# Tuning a minibinder against a CGGC domain protein

The target is a CGGC domain-containing protein from unclassified Chloroflexota, and its sequence here may cover just one domain.

Target sequence: MVKIGIIRCYENSERCAGWNCFPAMANRTGKFEGYDKIEIVGFDTCGGCGHGKADKIVKNAKKLKQHGAEVIHLGNCIVGDCPSRDIYIKELKKRVKLPIIERTHGGPTPEQMAAYRAAEEAKKAKAAAARKARRERAKAGK

The starting minibinder, 71 residues long: GRYFPPRYLFPMRMMWTLVAQQRGIEDPAEAEEVAREFMEEFRRNGGRAKSDFDLFRRLLRFVRRERRRRQ

Predicted starting complex, target first:
Amino acid sequence: MVKIGIIRCYENSERCAGWNCFPAMANRTGKFEGYDKIEIVGFDTCGGCGHGKADKIVKNAKKLKQHGAEVIHLGNCIVGDCPSRDIYIKELKKRVKLPIIERTHGGPTPEQMAAYRAAEEAKKAKAAAARKARRERAKAGK
Amino acid sequence: GRYFPPRYLFPMRMMWTLVAQQRGIEDPAEAEEVAREFMEEFRRNGGRAKSDFDLFRRLLRFVRRERRRRQ
Repeated sequence: MVKIGIIRCYENSERCAGWNCFPAMANRTGKFEGYDKIEIVGFDTCGGCGHGKADKIVKNAKKLKQHGAEVIHLGNCIVGDCPSRDIYIKELKKRVKLPIIERTHGGPTPEQMAAYRAAEEAKKAKAAAARKARRERAKAGK
Repeated sequence: GRYFPPRYLFPMRMMWTLVAQQRGIEDPAEAEEVAREFMEEFRRNGGRAKSDFDLFRRLLRFVRRERRRRQ
């Protein structure tokens, strides 16, 4: 059992409910690969933009630690898009002293892309078979 | 406190269903019902929480109460 906290971008929270974070956690995909049992203890934000010292995100991470978090995952919205990501990671490691894992979910793997392409081909084949069957019924029925 | 409008709460209900299942309400229909009831209660009480963390902790308390009631 590992107790985790997730911290994502405050501004992105206006339009994202964790749609990729929670499925990745539940299915042990992305940066949750390798965990056996997970308990999520908190889902929070960086606290907002405009502070270069990272005080808000550190405060929020310490609160997660206080409630039992053993590792903190930073959302893809922070790691990929936040100008302050490097200072956040540095200050979190220094001041909270928990493992800080960059990202939660991953993009599609080559295997996932192959499965997507195969599913698209199956849809095309099903549609083609349906058109053929309609044409044959029309021919038989006159 | 932070206001959480319906545009956040409706999608978050689906994520809360996953959390409820992880916390012991394993039946999907029951977990979905618990998440819906939490959303309705939260909205009825003004839809505000001190923070995203506070909202999540309130969900966890609600789920624990519902799990024990359903056992």

The site combines target strands (R8, I38 to F43 with a short loop stretch, D44 and T45), a largely hydrophobic patch around A17, W19 and F22, and a helix carrying K63, L64 and H67. The binder's first helix covers the patch and reaches target I38 to I40, while its third lies across the strands and meets target H67.

All structures and binding effects here are model predictions, so experiments might show something different.

## Round 1: P to E at position 11

This replacement may render the binder far more potent than the starting design, according to the prediction. Proline rests against target W19, and glutamate keeps that contact while adding a hydrogen bond. Binder L60 also gains contact with target V41. The new bond may help, as may removing a proline from a helix. E11 is carried forward.

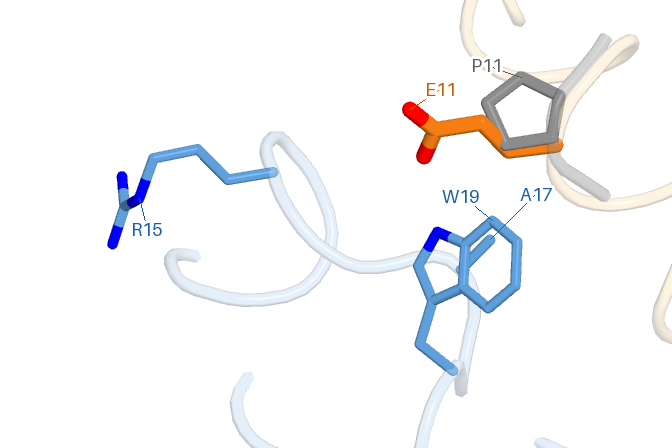
P to E at position 11, with the old side chain gray, the new one orange, and target R15, A17 and W19 blue. Each close-up shows one of several predicted models, with close polar atoms joined by dashes; some don't hold up in repeat predictions, and the text doesn't count them.

## Round 2: F to E at position 10, E to D at 32, L to F at 55

Together, these replacements are expected to lower affinity for the target. None of the three positions holds a lasting target contact before or after, though binder R2 loses its packing against target Y10. The effect may be indirect, and no single replacement can be blamed. The set is dropped.

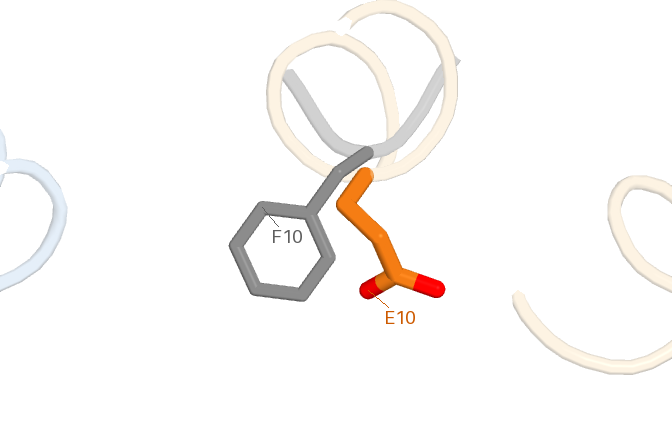
F to E at position 10, with the old binder laid onto the new pose and no target residue close enough to draw.

## Round 3: L to F at position 55

As a variant of the best design so far, L to F at position 55 alone is predicted to be a much weaker binder. Neither side chain engages the target, yet binder R2, R57 and L60 lose their respective contacts with target Y10, H67 and V41. Perhaps the bulkier ring shifts the third helix in this background. Leucine stays.

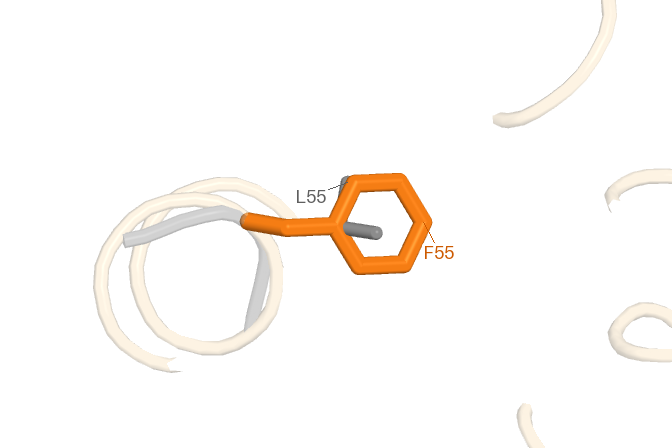
L to F at position 55, with no target residue close enough to draw.

## Round 4: F to E at position 10, W to F at 16, L to F at 55

Relative to the best design so far, this trio is predicted to bind better. Again, the edited positions make no steady contact with the target. Binder R2 trades packing on target Y10 for packing and a backbone hydrogen bond at S13. Binder M14 moves from target W19 to F22, and binder M15 leaves target G18.

The binder may be repacking internally. F55 is harmful alone but acceptable in this company, so context matters and the credit belongs to the set. All three are carried forward.

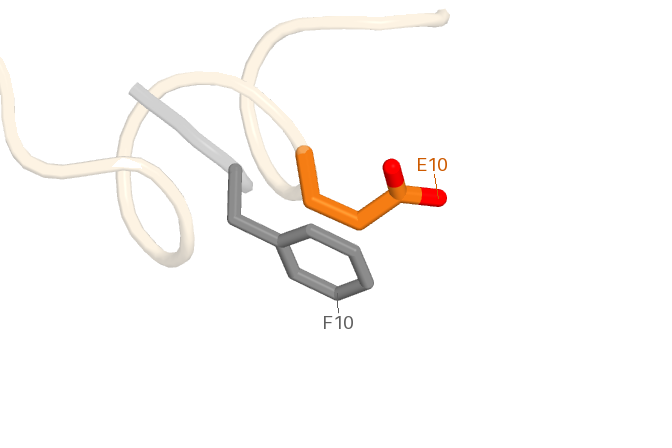
F to E at position 10, with no target residue within drawing range.

## Round 5: Y to W at position 8

With tryptophan here, predicted binding weakens sharply. Binder Y8 hydrogen bonds to target R8 and the backbones of S13 and C16, while nestling against S13, C16 and A17. Tryptophan replaces all of this with packing against target E14. Larger and lacking a hydroxyl, it seems unable to fit the same polar niche. Tyrosine stays.

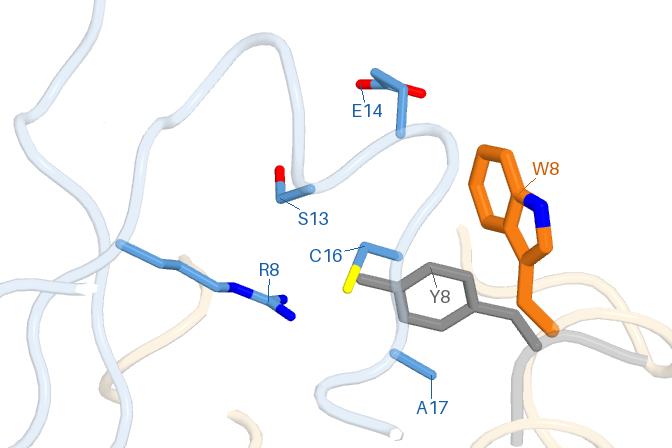
Y to W at position 8, beside target R8, S13, E14, C16 and A17.

## Round 6: R to K at position 2, M to F at 12, D to E at 52

These replacements may render the binder far less potent in the model than the best design so far. Beforehand, binder R2 hydrogen bonds to target S13, binder M12 touches target A17 and F43, and binder D52 forms a salt bridge with target R8. The variant cannot be placed reliably, so its contacts are unknown. Preserving charge and hydrophobic character is apparently not enough, and the set is dropped.

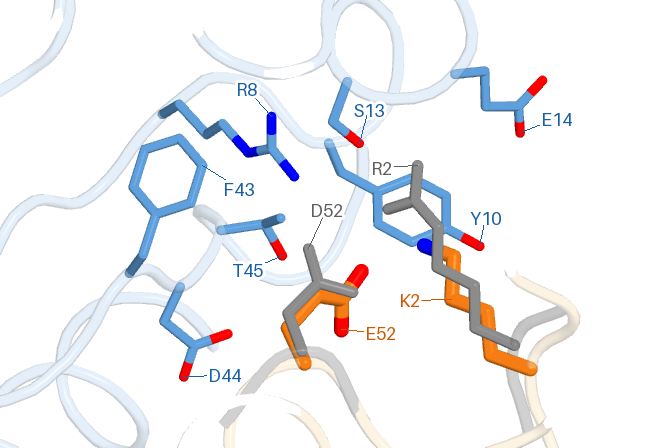
D to E at position 52 and R to K at position 2, laid onto the earlier pose near target R8, S13, D44 and T45.

## Round 7: M to I at position 15

This replacement is expected to lower affinity substantially. Methionine reaches both F22 and F43 on the target. Isoleucine keeps F22 but touches A17 and G18 instead of F43, and binder M12 also loses target F43. A short, branched side chain seems poorly shaped to span the two rings. Methionine stays.

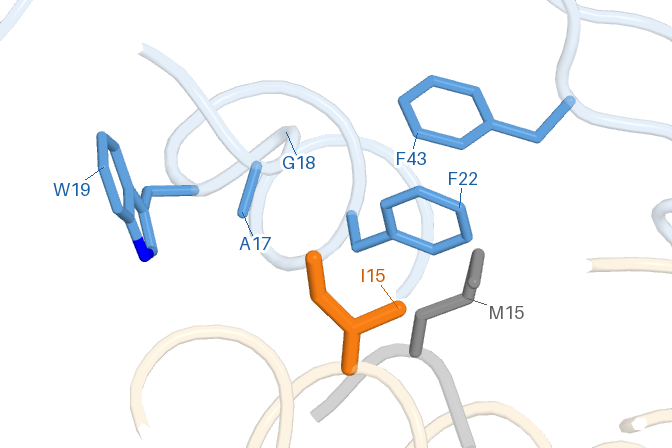
M to I at position 15, among target A17, G18, W19, F22 and F43.

## Round 8: E to D at position 32

As a variant of the best design so far, this one is predicted to be about as effective a binder. Neither acid on the second helix has a stable target contact, which may explain the tolerance. Elsewhere, binder D52 loses target T45 and approaches the like-charged target D44, with little apparent cost. E32 stays.

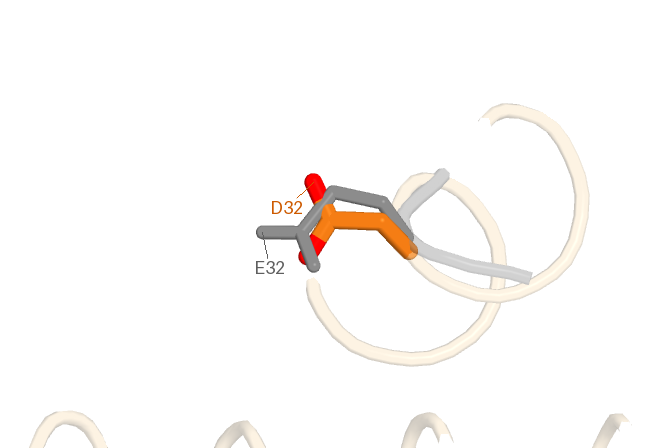
E to D at position 32, with no target residue near enough to show.

## Round 9: R to A at position 57

Relative to the best design so far, the alanine variant probably binds about the same, as modelled. Arginine leans on target H67, and alanine gives up that contact. A visible contact can evidently contribute little. With no clear gain, R57 stays.

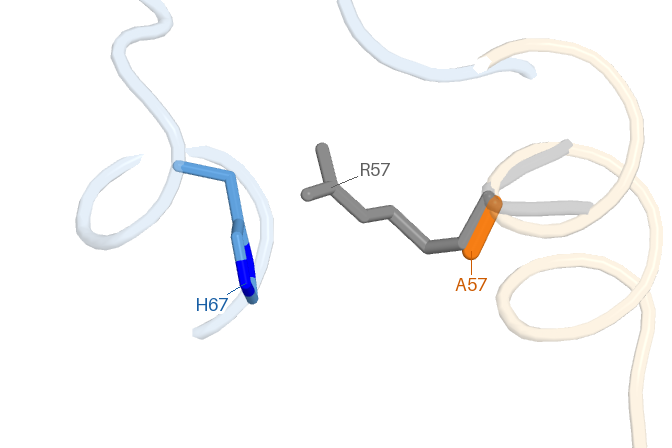
R to A at position 57, beside target H67.

## Round 10: V to S at position 19

With serine here, computed binding weakens. Both side chains only graze target I40, so the contacts do not explain the loss. One possibility is that valine supplies hydrophobic packing that a smaller, polar residue cannot. Valine stays.

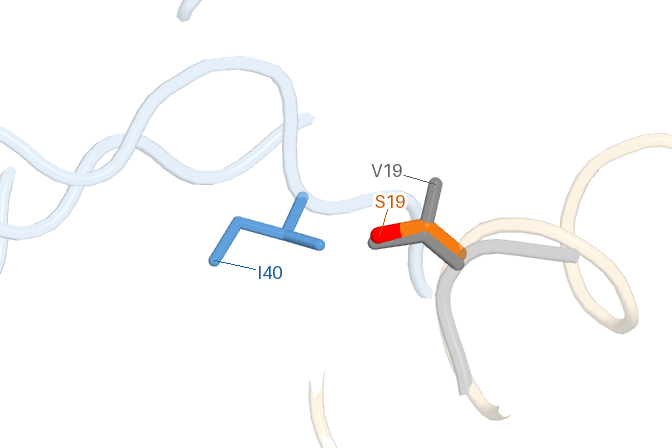
V to S at position 19, beside target I40.

## Round 11: R to Q at position 23

The prediction is that glutamine may render the binder less potent than the best design so far. Arginine packs against target E39, forms a salt bridge with it and hydrogen bonds to the I40 backbone. Glutamine offers only a hydrogen bond to E39. Binder R64 picks up a salt bridge to that target residue, apparently without making up the loss. R23 stays.

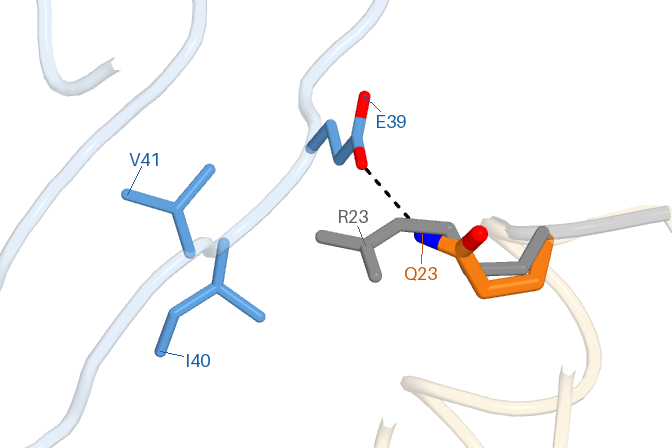
R to Q at position 23, beside target E39, I40 and V41.

## Round 12: Q to W at position 22

Tryptophan here is expected to lower affinity greatly. Glutamine fits against target E39 and I40 and hydrogen bonds to the I40 backbone. The variant has no dependable pose, but a bulky indole plausibly cannot stand in for a slim amide along this strand. Glutamine stays.

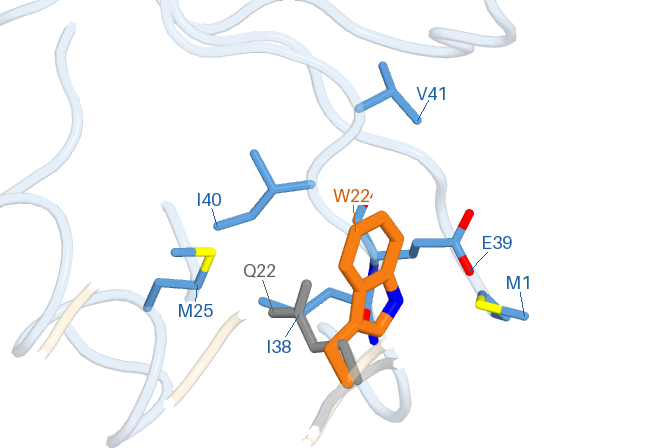
Q to W at position 22, laid onto the earlier pose near target M25, I38, E39 and I40.

## Round 13: Q to F at position 22

As a variant of the best design so far, the phenylalanine version is predicted to be a far weaker binder. Its placement is also uncertain, and its ring cannot make glutamine's hydrogen bond to target I40. Both aromatic results suggest a need for a narrow, polar side chain. Q22 stays.

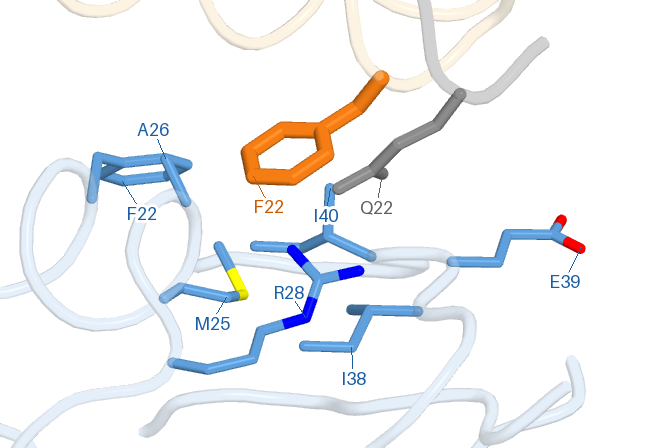
Q to F at position 22, near target F22, M25, A26, I38 and I40.

## Round 14: M to R at position 39

Relative to the best design so far, the arginine variant is predicted to bind better. This second-helix position has no persistent target contact with either residue. Binder Q22 gains packing against target I38, while binder D52 moves near the like-charged target D44. These shifts do not clearly explain the gain, which may come through the binder's fold or overall charge. R39 is carried forward.

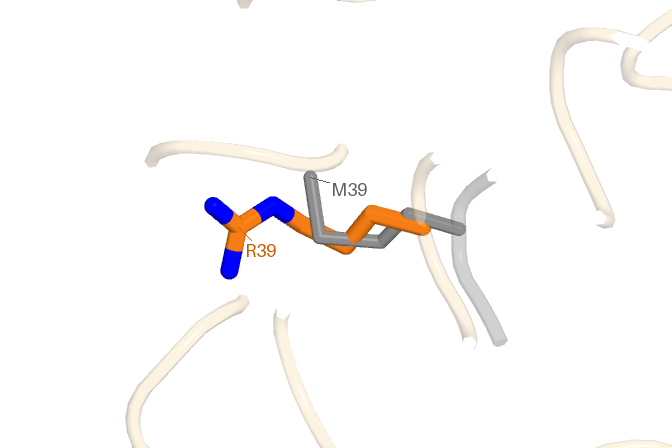
M to R at position 39, with no target residue close enough to draw.

## Round 15: V to M at position 19

With methionine here, modelled binding weakens severely. Valine only brushes target I40, yet the longer side chain leaves the complex without a trustworthy pose. There may be little spare room at this position. Valine stays.

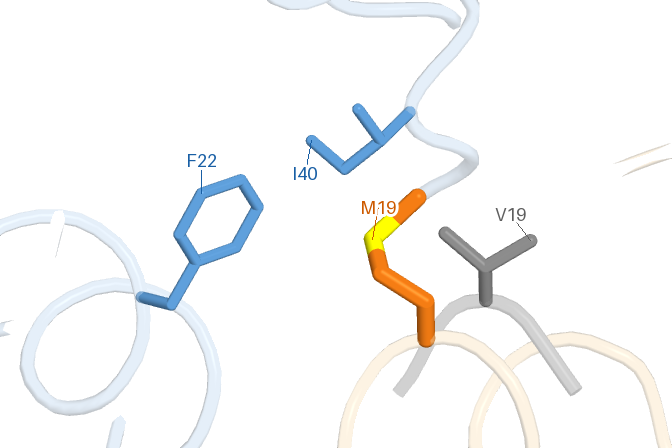
V to M at position 19, near target F22 and I40.

## Round 16: V to I at position 19

Isoleucine may render the binder far less potent than the best design so far, the model predicts. It makes fuller contact with target I40 than valine does, but binder Q22 loses its packing on target I38 and E39. The extra carbon may wedge the helix away from the strand. Alongside serine and methionine, this suggests a position that favors a small hydrophobic residue. V19 stays.

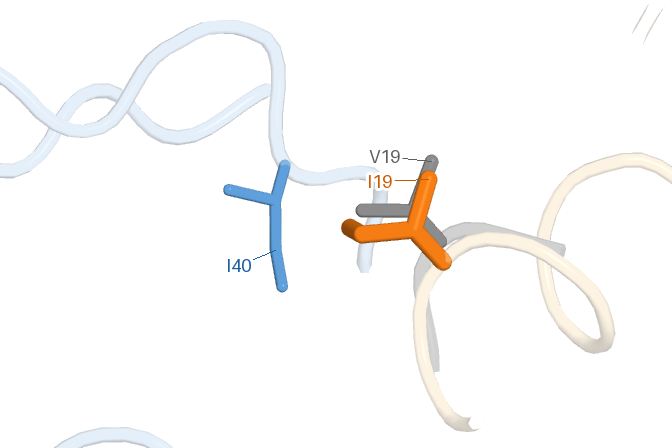
V to I at position 19, beside target I40.

## Round 17: Y to F at position 8

This replacement is expected to lower affinity steeply. Phenylalanine still lies against target E14, R15, C16 and A17, but tyrosine's hydrogen bonds to target R8, S13 and C16 disappear. Since only the hydroxyl is removed, those bonds look central, in agreement with the tryptophan result. Y8 stays.

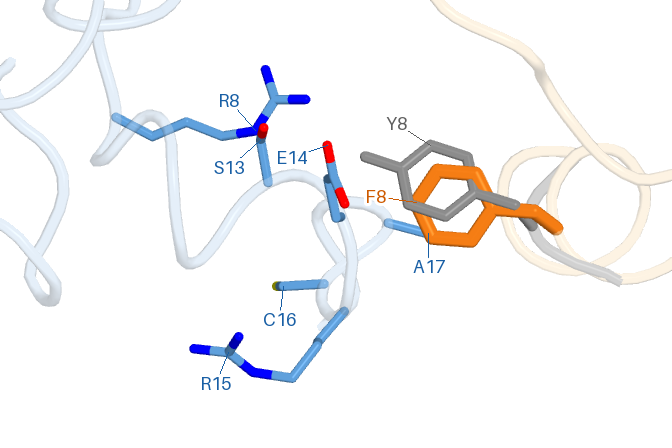
Y to F at position 8, beside target R8 and S13 through A17.

## Round 18: M to F at position 15, F to L at 55, R to Q at 57

As a variant of the best design so far, this combination is computed to be a much weaker binder. Binder F15 retains target F22 and F43 and adds I40, and binder L55 now skims target F43. Binder Q57 loses arginine's hydrogen bond to target H67, while binder M14 and L18 both lose target F22. Disrupted packing around that ring may contribute, but no replacement is isolated. The set is dropped.

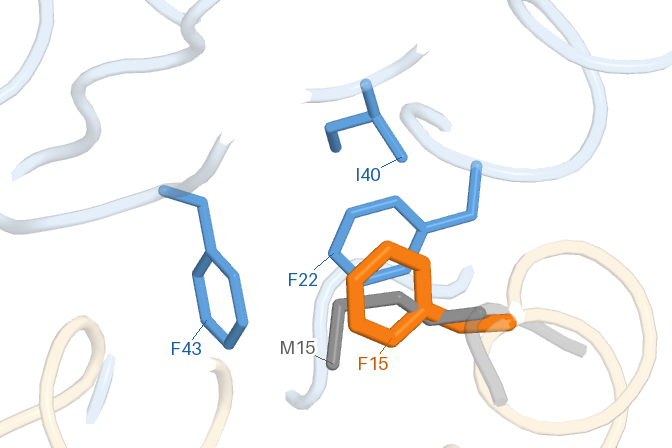
M to F at position 15, among target F22, I40 and F43.

## Round 19: E to Y at position 11, R to I at 23, F to M at 53

Relative to the best design so far, this variant is predicted to bind far worse. Before the change, binder E11 only lightly touches target A17 and W19, binder R23 hydrogen bonds to the target I40 backbone, and binder F53 sits against target K63, L64 and H67. No reliable pose emerges afterward. Losing R23 is costly in round 11 too, but its share here is unknown. The set is dropped.

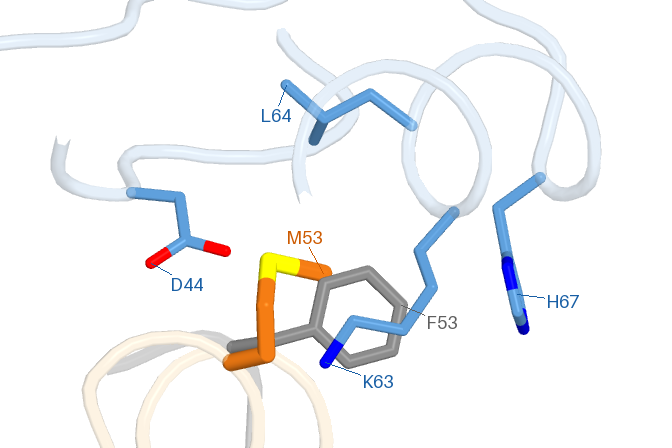
F to M at position 53, laid onto the earlier pose near target D44, K63, L64 and H67.

## The resulting design

The best design overall comes from round 14. It carries F to E at position 10, P to E at 11, W to F at 16, M to R at 39 and L to F at 55. Its interface is confidently modelled, and it is predicted to bind far better than the start.

Its sequence: GRYFPPRYLEEMRMMFTLVAQQRGIEDPAEAEEVAREFREEFRRNGGRAKSDFDFFRRLLRFVRRERRRRQ

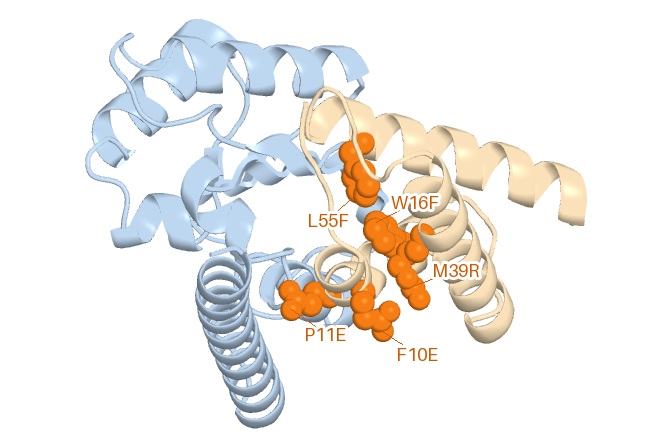
The whole final complex, with the target pale blue, the binder pale orange and side chains that differ from the start as orange spheres.

## What this target wants from a binder

The predictions favor precise polar contacts with the target backbone. On the binder, that means tyrosine at 8 for target S13 and C16, and glutamine at 22 and arginine at 23 for the strand around target I40. Between them, they favor a flexible methionine at 15 spanning target F22 and F43, and a compact valine at 19.

Binder M12, M14 and L18 extend the hydrophobic face, binder F53 and F56 cover the target's H67 region and I40 to F43 stretch, and binder D52 pairs with target R8. These roles rest on modelled contacts, as none is replaced alone. Binder positions 32 and 57 tolerate aspartate and alanine, respectively.

The predictions disfavor losing the hydroxyl at 8, branching at 15, resizing 19, aromatics at 22 and giving up arginine at 23. They favor keeping those residues intact and exploring the rim and positions away from the interface, where replacements are best judged in combination.